# Redesigning an antibody Fv against the toxin ParE

The target is the plasmid stabilization protein ParE from Hyphomicrobiales, possibly a single domain of it. ParE proteins are the toxin half of bacterial toxin–antitoxin pairs.

Target sequence: MTPRLTREAVADLSRLYIDGFETFGSRQADRYAEGLEATLGRIAAYPRMACERPEFDPPLRLHPYGSHLIVYLISEDEDVLVIRILNARQDWQAALS

Starting antibody, heavy-chain then light-chain variable domain: VH: QVQLQQSGAELVRPGTSVKISCKASGYTSDDFTMGWVKQRPGHGLEWIGDIQMDTGKKNYNEKFKGKATLTADTSSSTAYMQLSSLTSEDSAVYFCATDDFPEEYWGQGTTLTVSS VL: DIQMTQSSSSFSVSLGDRTTITCKASEDISLILAWFQQKPGNAPRLLISGADYLQTGVPSRFSGSGSGKDYTLSITSLQTEDVATYYCQQLNSRPYTFGGGTKLEIK

Residues are numbered sequentially along each chain. Every structure and every verdict on binding here is computed, not measured at the bench.

## The site

The starting antibody is modelled astride a helical face and a neighbouring strand and loop region of ParE. Heavy-chain Phe101, in CDR-H3, packs against target Leu16, Gly20, Tyr32, Ser67 and His68, while heavy-chain Pro102 and Glu103 cover Thr23 and Phe24. Light-chain Ile32 sits on a greasy patch of Leu62, Pro64 and Leu69.

Around this lies a polar, charged rim. Heavy-chain Asp100 pairs with target Arg89, and heavy-chain Lys57 and light-chain Arg94 both pair with target Asp91. This antibody is the first incumbent, and each design below is compared with the incumbent of its moment.

## Light-chain Tyr96 to Phe

The light-chain Tyr96 to Phe variant is predicted to bind the target about as well as the incumbent, which stays in place. Tyr96, in CDR-L3, hydrogen-bonds to target Gln93. Phe96 cannot, and only grazes Ala88 and Arg89. Light-chain Arg94 gains a hydrogen bond to the backbone of Gln90 but loses its own to Gln93, so the polar exchange may roughly balance.

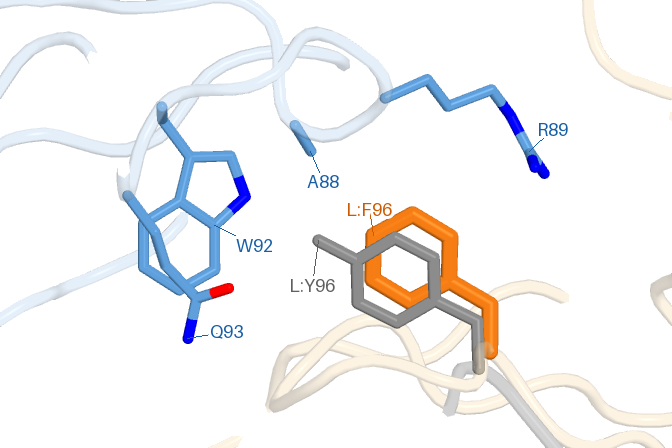
Close-up of light-chain Tyr96 to Phe, with the old side chain in gray, the new one in orange and target residues Ala88, Arg89, Trp92 and Gln93 in blue. Throughout, dashed lines are the polar contacts of just the one model drawn; the discussion ignores those that don't recur across predictions.

## Heavy-chain Phe101 to Ile with light-chain Ile32 to Val

With heavy-chain Phe101 to Ile and light-chain Ile32 to Val on the binder, predicted binding is far down against the incumbent, which is retained. Phe101 fills the helical face and Ile32 covers Leu62, Pro64 and Leu69. Both replacements are smaller, which may cost packing, but the model settles on no dependable placement for the variant. The contacts therefore cannot explain the loss or divide it between the two.

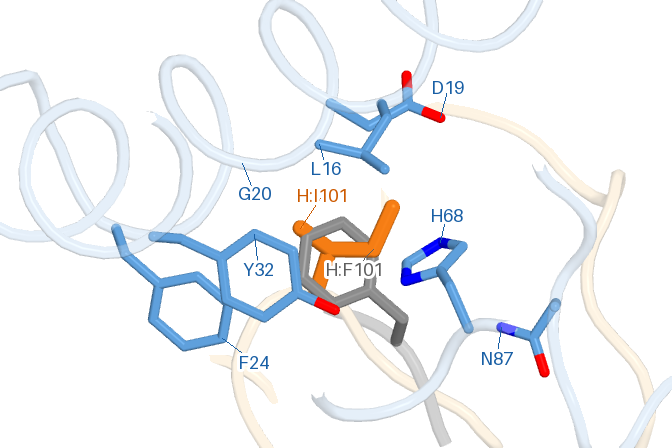
Close-up of heavy-chain Phe101 to Ile, with target residues Leu16, Asp19, Gly20, Phe24, Tyr32, His68 and Asn87.

## Heavy-chain Phe101 to Asn with light-chain Ser49 to Asp

Binding after heavy-chain Phe101 to Asn and light-chain Ser49 to Asp is predicted to be weaker, and the incumbent stands. Asn101 gives up the aromatic packing on the helix and touches only Asn87. Asp49 trades a hydrogen bond to the backbone of Gly66 for a salt bridge with Arg89. That new charge pair evidently does not make up for what the pair of substitutions loses; the missing aromatic bulk is a likely contributor.

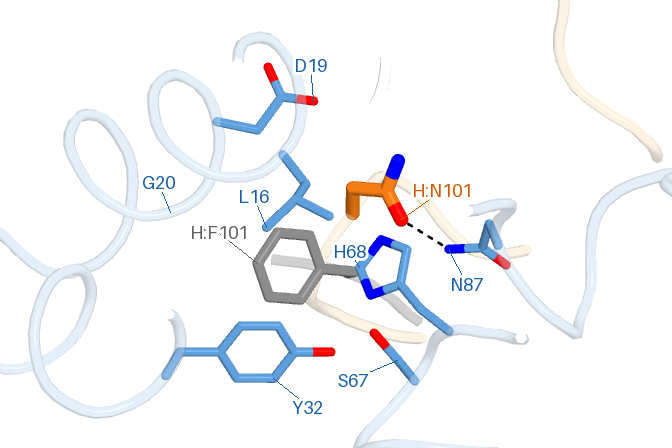
Close-up of heavy-chain Phe101 to Asn, with target residues Leu16, Asp19, Gly20, Tyr32, Ser67, His68 and Asn87.

## Light-chain Ile32 to Thr with light-chain Ser49 to Gly

It is light-chain Ile32 to Thr with Ser49 to Gly whose consequences are modelled here, and predicted binding worsens greatly. The incumbent is unchanged. Thr32 is smaller and more polar than the Ile that covers the greasy patch, and Gly49 has no side chain to reach the backbone of Gly66. Either could hurt, but without a reliable predicted pose the cause stays open.

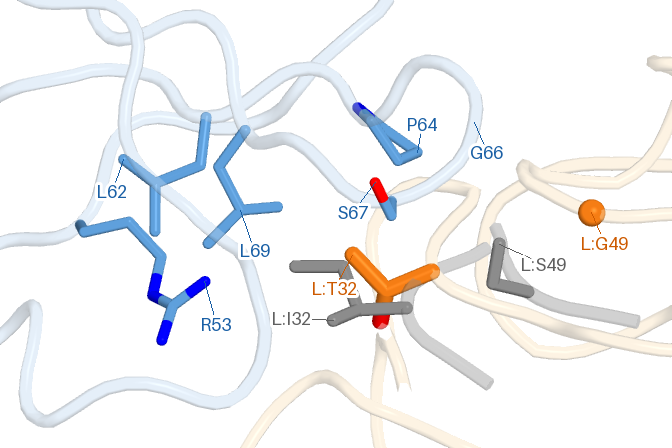
Close-up of light-chain Ile32 to Thr and Ser49 to Gly, with target residues Arg53, Leu62, Pro64, Gly66, Ser67 and Leu69.

## Heavy-chain Pro102 to Leu with heavy-chain Glu103 to Asp

As a result of heavy-chain Pro102 to Leu and Glu103 to Asp, predicted affinity toward the target is largely lost, and the incumbent remains. Pro102 packs on Asp19, Gly20, Thr23 and Phe24, and Glu103 on the last two. Leu keeps the greasy character and Asp keeps the charge, so simple chemistry does not account for so large a drop. The variant has no trustworthy modelled pose to consult.

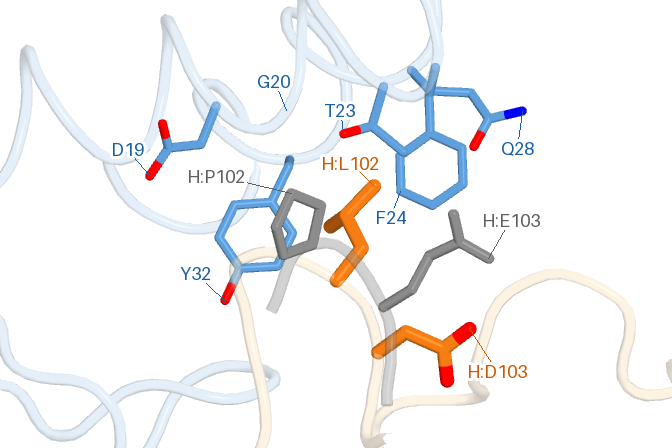
Close-up of heavy-chain Pro102 to Leu and Glu103 to Asp, the variant laid onto the earlier design's pose, with target residues Asp19, Gly20, Thr23, Phe24, Gln28 and Tyr32.

## Heavy-chain Asp100 to Lys

The heavy-chain Asp100 to Lys variant is predicted to bind the target far worse, so it is not carried forward. Asp100 forms a salt bridge with Arg89 and hydrogen bonds to Ser67 and Asn87. Lys100 instead sits near target Arg15, and repulsion between the two positive charges may be part of the cost. Neighbouring heavy-chain Asp99 picks up contacts with Asn87 and Arg89, without rescuing the design.

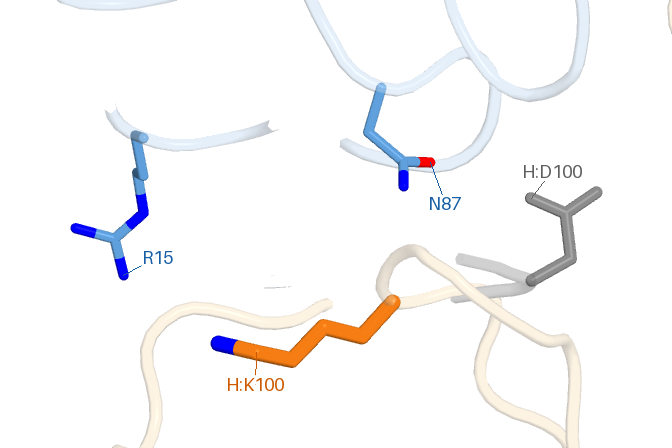
Close-up of heavy-chain Asp100 to Lys, the old binder laid onto the new pose, with target residues Arg15 and Asn87.

## Heavy-chain Asp100 to Lys with light-chain Tyr53 to Phe

With heavy-chain Asp100 to Lys and light-chain Tyr53 to Phe on the binder, predicted binding is again far down, and the incumbent holds its place. Phe53 keeps Tyr53's packing on Tyr32, Tyr65 and Gly66. Lys100 is once more close to Arg15, the same likely liability as when it was tried alone. Removing the Tyr53 hydroxyl does not offset it.

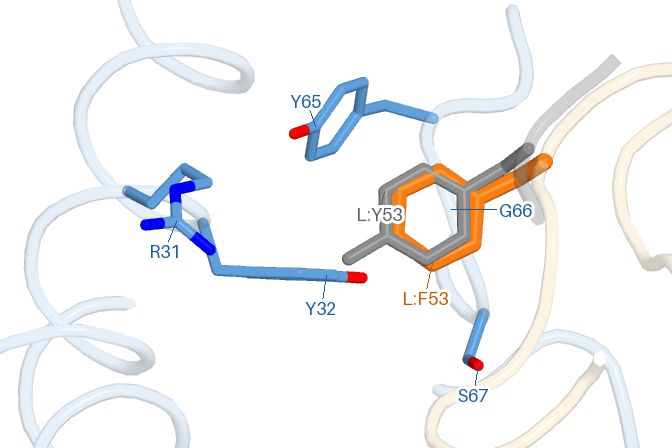
Close-up of light-chain Tyr53 to Phe, with target residues Arg31, Tyr32, Tyr65, Gly66 and Ser67.

## Heavy-chain Pro102 to Tyr with light-chain Tyr96 to Met

Binding after heavy-chain Pro102 to Tyr and light-chain Tyr96 to Met is predicted to be about the same, and the incumbent stays. Tyr102 spreads over Leu16, Gly20, Phe24, Gln28, Ala29 and Tyr32, and hydrogen-bonds to the backbone of Leu16. Met96 loses the hydrogen bond to Gln93, while heavy-chain Asp100 loses those to Ser67. The broad new aromatic contact may simply be paying for these polar losses.

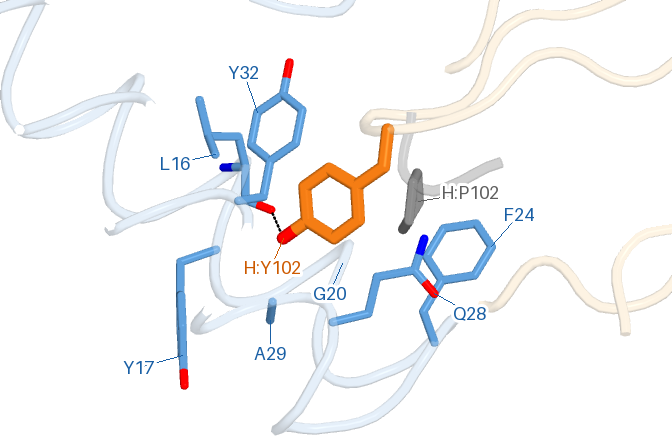
Close-up of heavy-chain Pro102 to Tyr, the old binder laid onto the new pose, with target residues Leu16, Tyr17, Gly20, Phe24, Gln28, Ala29 and Tyr32.

## Heavy-chain Asp99 to Ser with heavy-chain Asp100 to Lys

It is heavy-chain Asp99 to Ser with Asp100 to Lys whose consequences are modelled here, and predicted binding improves. This design becomes the incumbent. Ser99 hydrogen-bonds to Asn87, packs on Arg89 and adds a backbone hydrogen bond to Gln90. Lys100 makes no lasting contact with the target, and is no longer placed against Arg15. Since Lys100 beside Asp99 did badly, Ser99 is what makes this Lys acceptable; Ser99 beside the original Asp100 is untested.

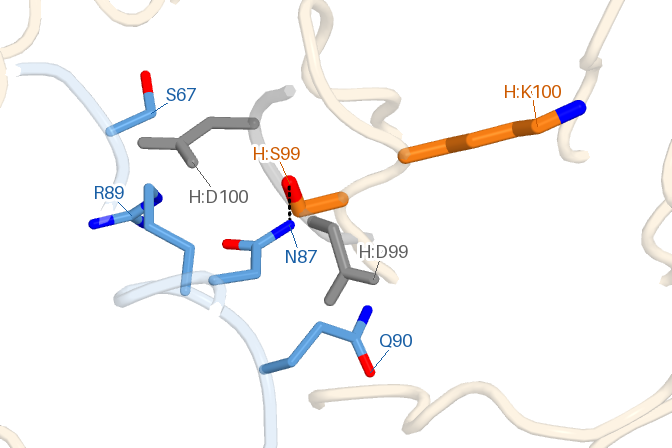
Close-up of heavy-chain Asp99 to Ser and Asp100 to Lys, with target residues Ser67, Asn87, Arg89 and Gln90.

## Heavy-chain Lys57 to Arg with light-chain Leu31 to Gly

As a result of heavy-chain Lys57 to Arg and light-chain Leu31 to Gly, predicted affinity toward the target is gained, and the pair is carried forward. Arg57, in CDR-H2, keeps the salt bridge with Asp91 and also packs on Asp91 and Ala94. Gly31 gives up most of Leu31's contact with Pro64. The larger charged side chain plausibly helps, though the two substitutions are not separated.

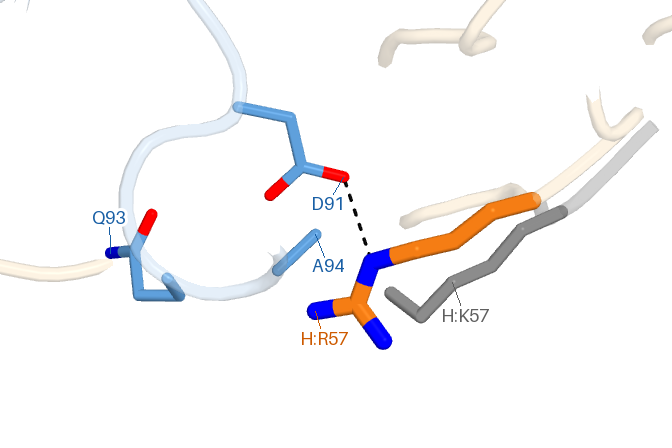
Close-up of heavy-chain Lys57 to Arg, with target residues Asp91, Gln93 and Ala94.

## Heavy-chain Arg57 to Tyr with light-chain Gln55 to Ala

The heavy-chain Arg57 to Tyr, light-chain Gln55 to Ala variant is predicted to bind the target worse, and the incumbent is kept. Tyr57 has no positive charge to pair with Asp91 and merely brushes it. Gln55 had little contact to lose, so the missing salt bridge is the likelier cause, though the pairing leaves some doubt.

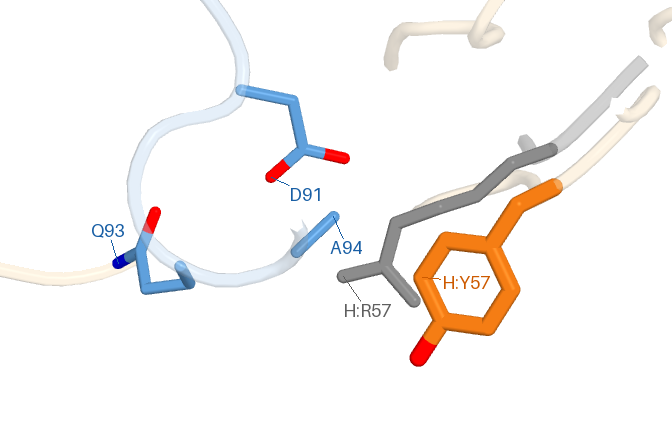
Close-up of heavy-chain Arg57 to Tyr, with target residues Asp91, Gln93 and Ala94.

## Heavy-chain Ser99 to Gly with light-chain Ile32 to Leu

With heavy-chain Ser99 to Gly and light-chain Ile32 to Leu on the binder, predicted binding is far down, and the incumbent survives. Gly99 loses the side-chain hydrogen bond to Asn87, although its backbone reaches both Asn87 and Gln90. Leu32 still packs on Pro64 and Leu69. These modest changes do not explain so large a fall, nor show which substitution matters more.

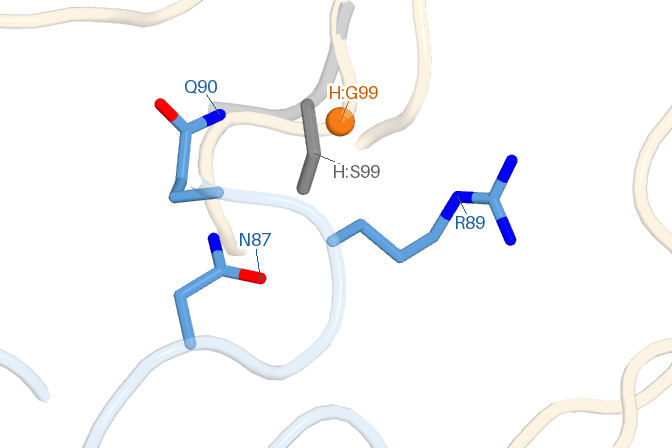
Close-up of heavy-chain Ser99 to Gly, with target residues Asn87, Arg89 and Gln90.

## Light-chain Tyr96 to Phe, on the current incumbent

Binding after light-chain Tyr96 to Phe is predicted to be about the same in this background too, and Tyr96 stays. The hydrogen bond to Gln93 goes, leaving Phe96 lightly touching Ala88 and Trp92. Light-chain Arg94 again gains a hydrogen bond to the backbone of Gln90, which may compensate.

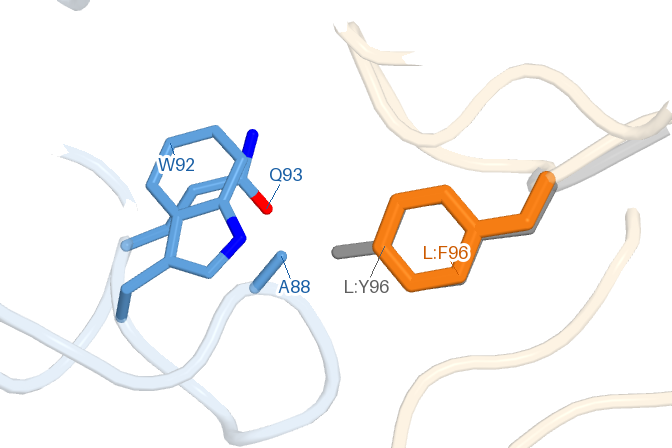
Close-up of light-chain Tyr96 to Phe, with target residues Ala88, Trp92 and Gln93.

## Heavy-chain Pro102 to Asp

It is heavy-chain Pro102 to Asp whose consequences are modelled here, and predicted binding improves, making this the incumbent. Pro102 packed on Gly20, Thr23 and Phe24. Asp102 hydrogen-bonds to Gln28, packs on Tyr32 and makes a backbone hydrogen bond to Ser67. Phe101 now also packs on Gly20 and Phe24, while heavy-chain Thr33 loses its hydrogen bonds to Gln90 and Asp91. A polar side chain facing Gln28 plausibly suits this spot.

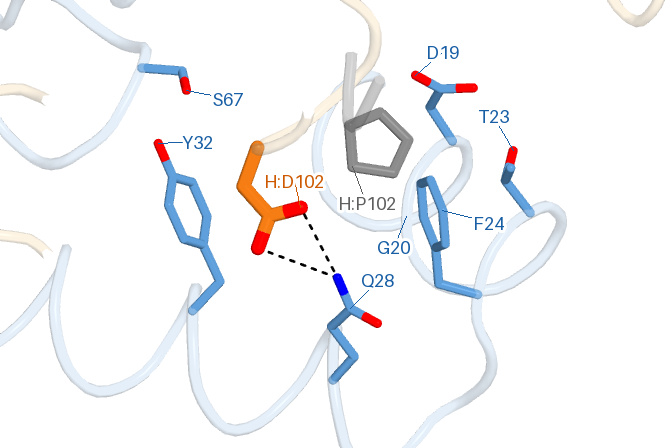
Close-up of heavy-chain Pro102 to Asp, with target residues Asp19, Gly20, Thr23, Phe24, Gln28, Tyr32 and Ser67.

## Heavy-chain Lys100 to Leu

As a result of heavy-chain Lys100 to Leu, predicted affinity toward the target is neither gained nor lost, and Lys100 stays. In the incumbent, Lys100 forms a salt bridge with Asp19 and packs on Asp19 and Thr23. Leu100 keeps only the Thr23 packing. The salt bridge therefore seems to add little overall.

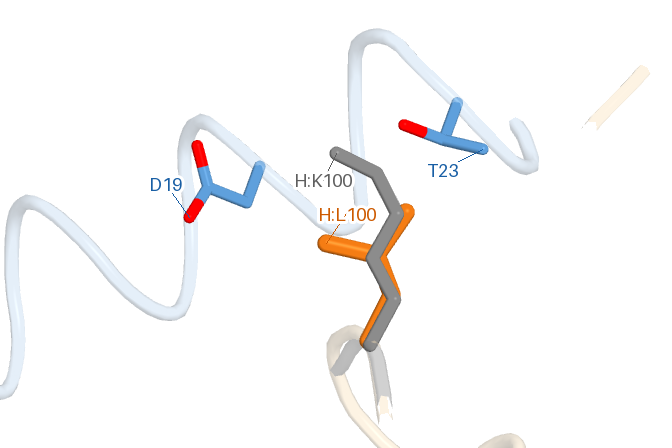
Close-up of heavy-chain Lys100 to Leu, with target residues Asp19 and Thr23.

## The final design

The best design is the one carrying heavy-chain Lys57 to Arg, Asp99 to Ser, Asp100 to Lys and Pro102 to Asp, with light-chain Leu31 to Gly. It is predicted to bind far better than the starting antibody.

Final antibody, heavy-chain then light-chain variable domain: VH: QVQLQQSGAELVRPGTSVKISCKASGYTSDDFTMGWVKQRPGHGLEWIGDIQMDTGRKNYNEKFKGKATLTADTSSSTAYMQLSSLTSEDSAVYFCATSKFDEEYWGQGTTLTVSS VL: DIQMTQSSSSFSVSLGDRTTITCKASEDISGILAWFQQKPGNAPRLLISGADYLQTGVPSRFSGSGSGKDYTLSITSLQTEDVATYYCQQLNSRPYTFGGGTKLEIK

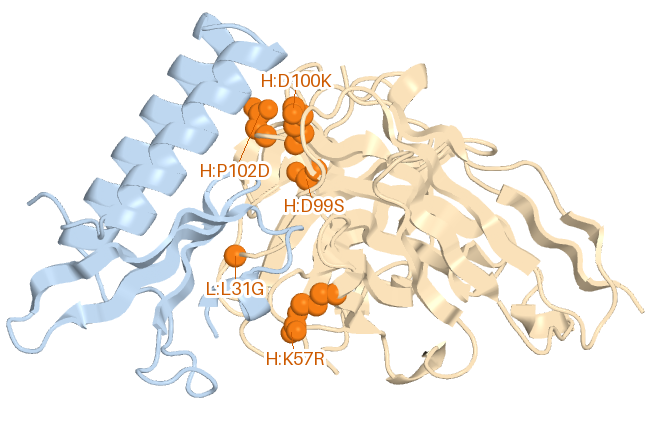
The whole final complex, with the target in pale blue, the binder in pale orange and the side chains that differ from the start as orange spheres.

## What this target wants from a binder

The predictions favor a large aromatic at heavy-chain 101, set against the helical face around Leu16, Gly20 and Tyr32. Ile and Asn there both accompany losses, though each came with a second substitution. Next to it, position 102 favors Asp, which reaches Gln28. Tyr held level in a paired design, and Leu fell badly alongside a change at 103.

At heavy-chain 99, a small polar Ser facing Asn87 and Arg89 is favored when Lys occupies 100. The combination to avoid is Asp99 with Lys100, which failed twice. With Ser99 in place, position 100 accepts Lys or Leu equally.

At heavy-chain 57, a positive charge answers target Asp91. Arg is the favored choice and Tyr looks poor, with some doubt because both were tested in pairs.

On the light chain, Ile32 is best left on its greasy patch: Val, Thr and Leu all appear in designs that lose heavily, never alone. Ser49, near Gly66, also merits keeping, since Asp and Gly occur only in losing pairs. Position 96 is forgiving, with Phe matching Tyr in two backgrounds, so effort is better spent elsewhere.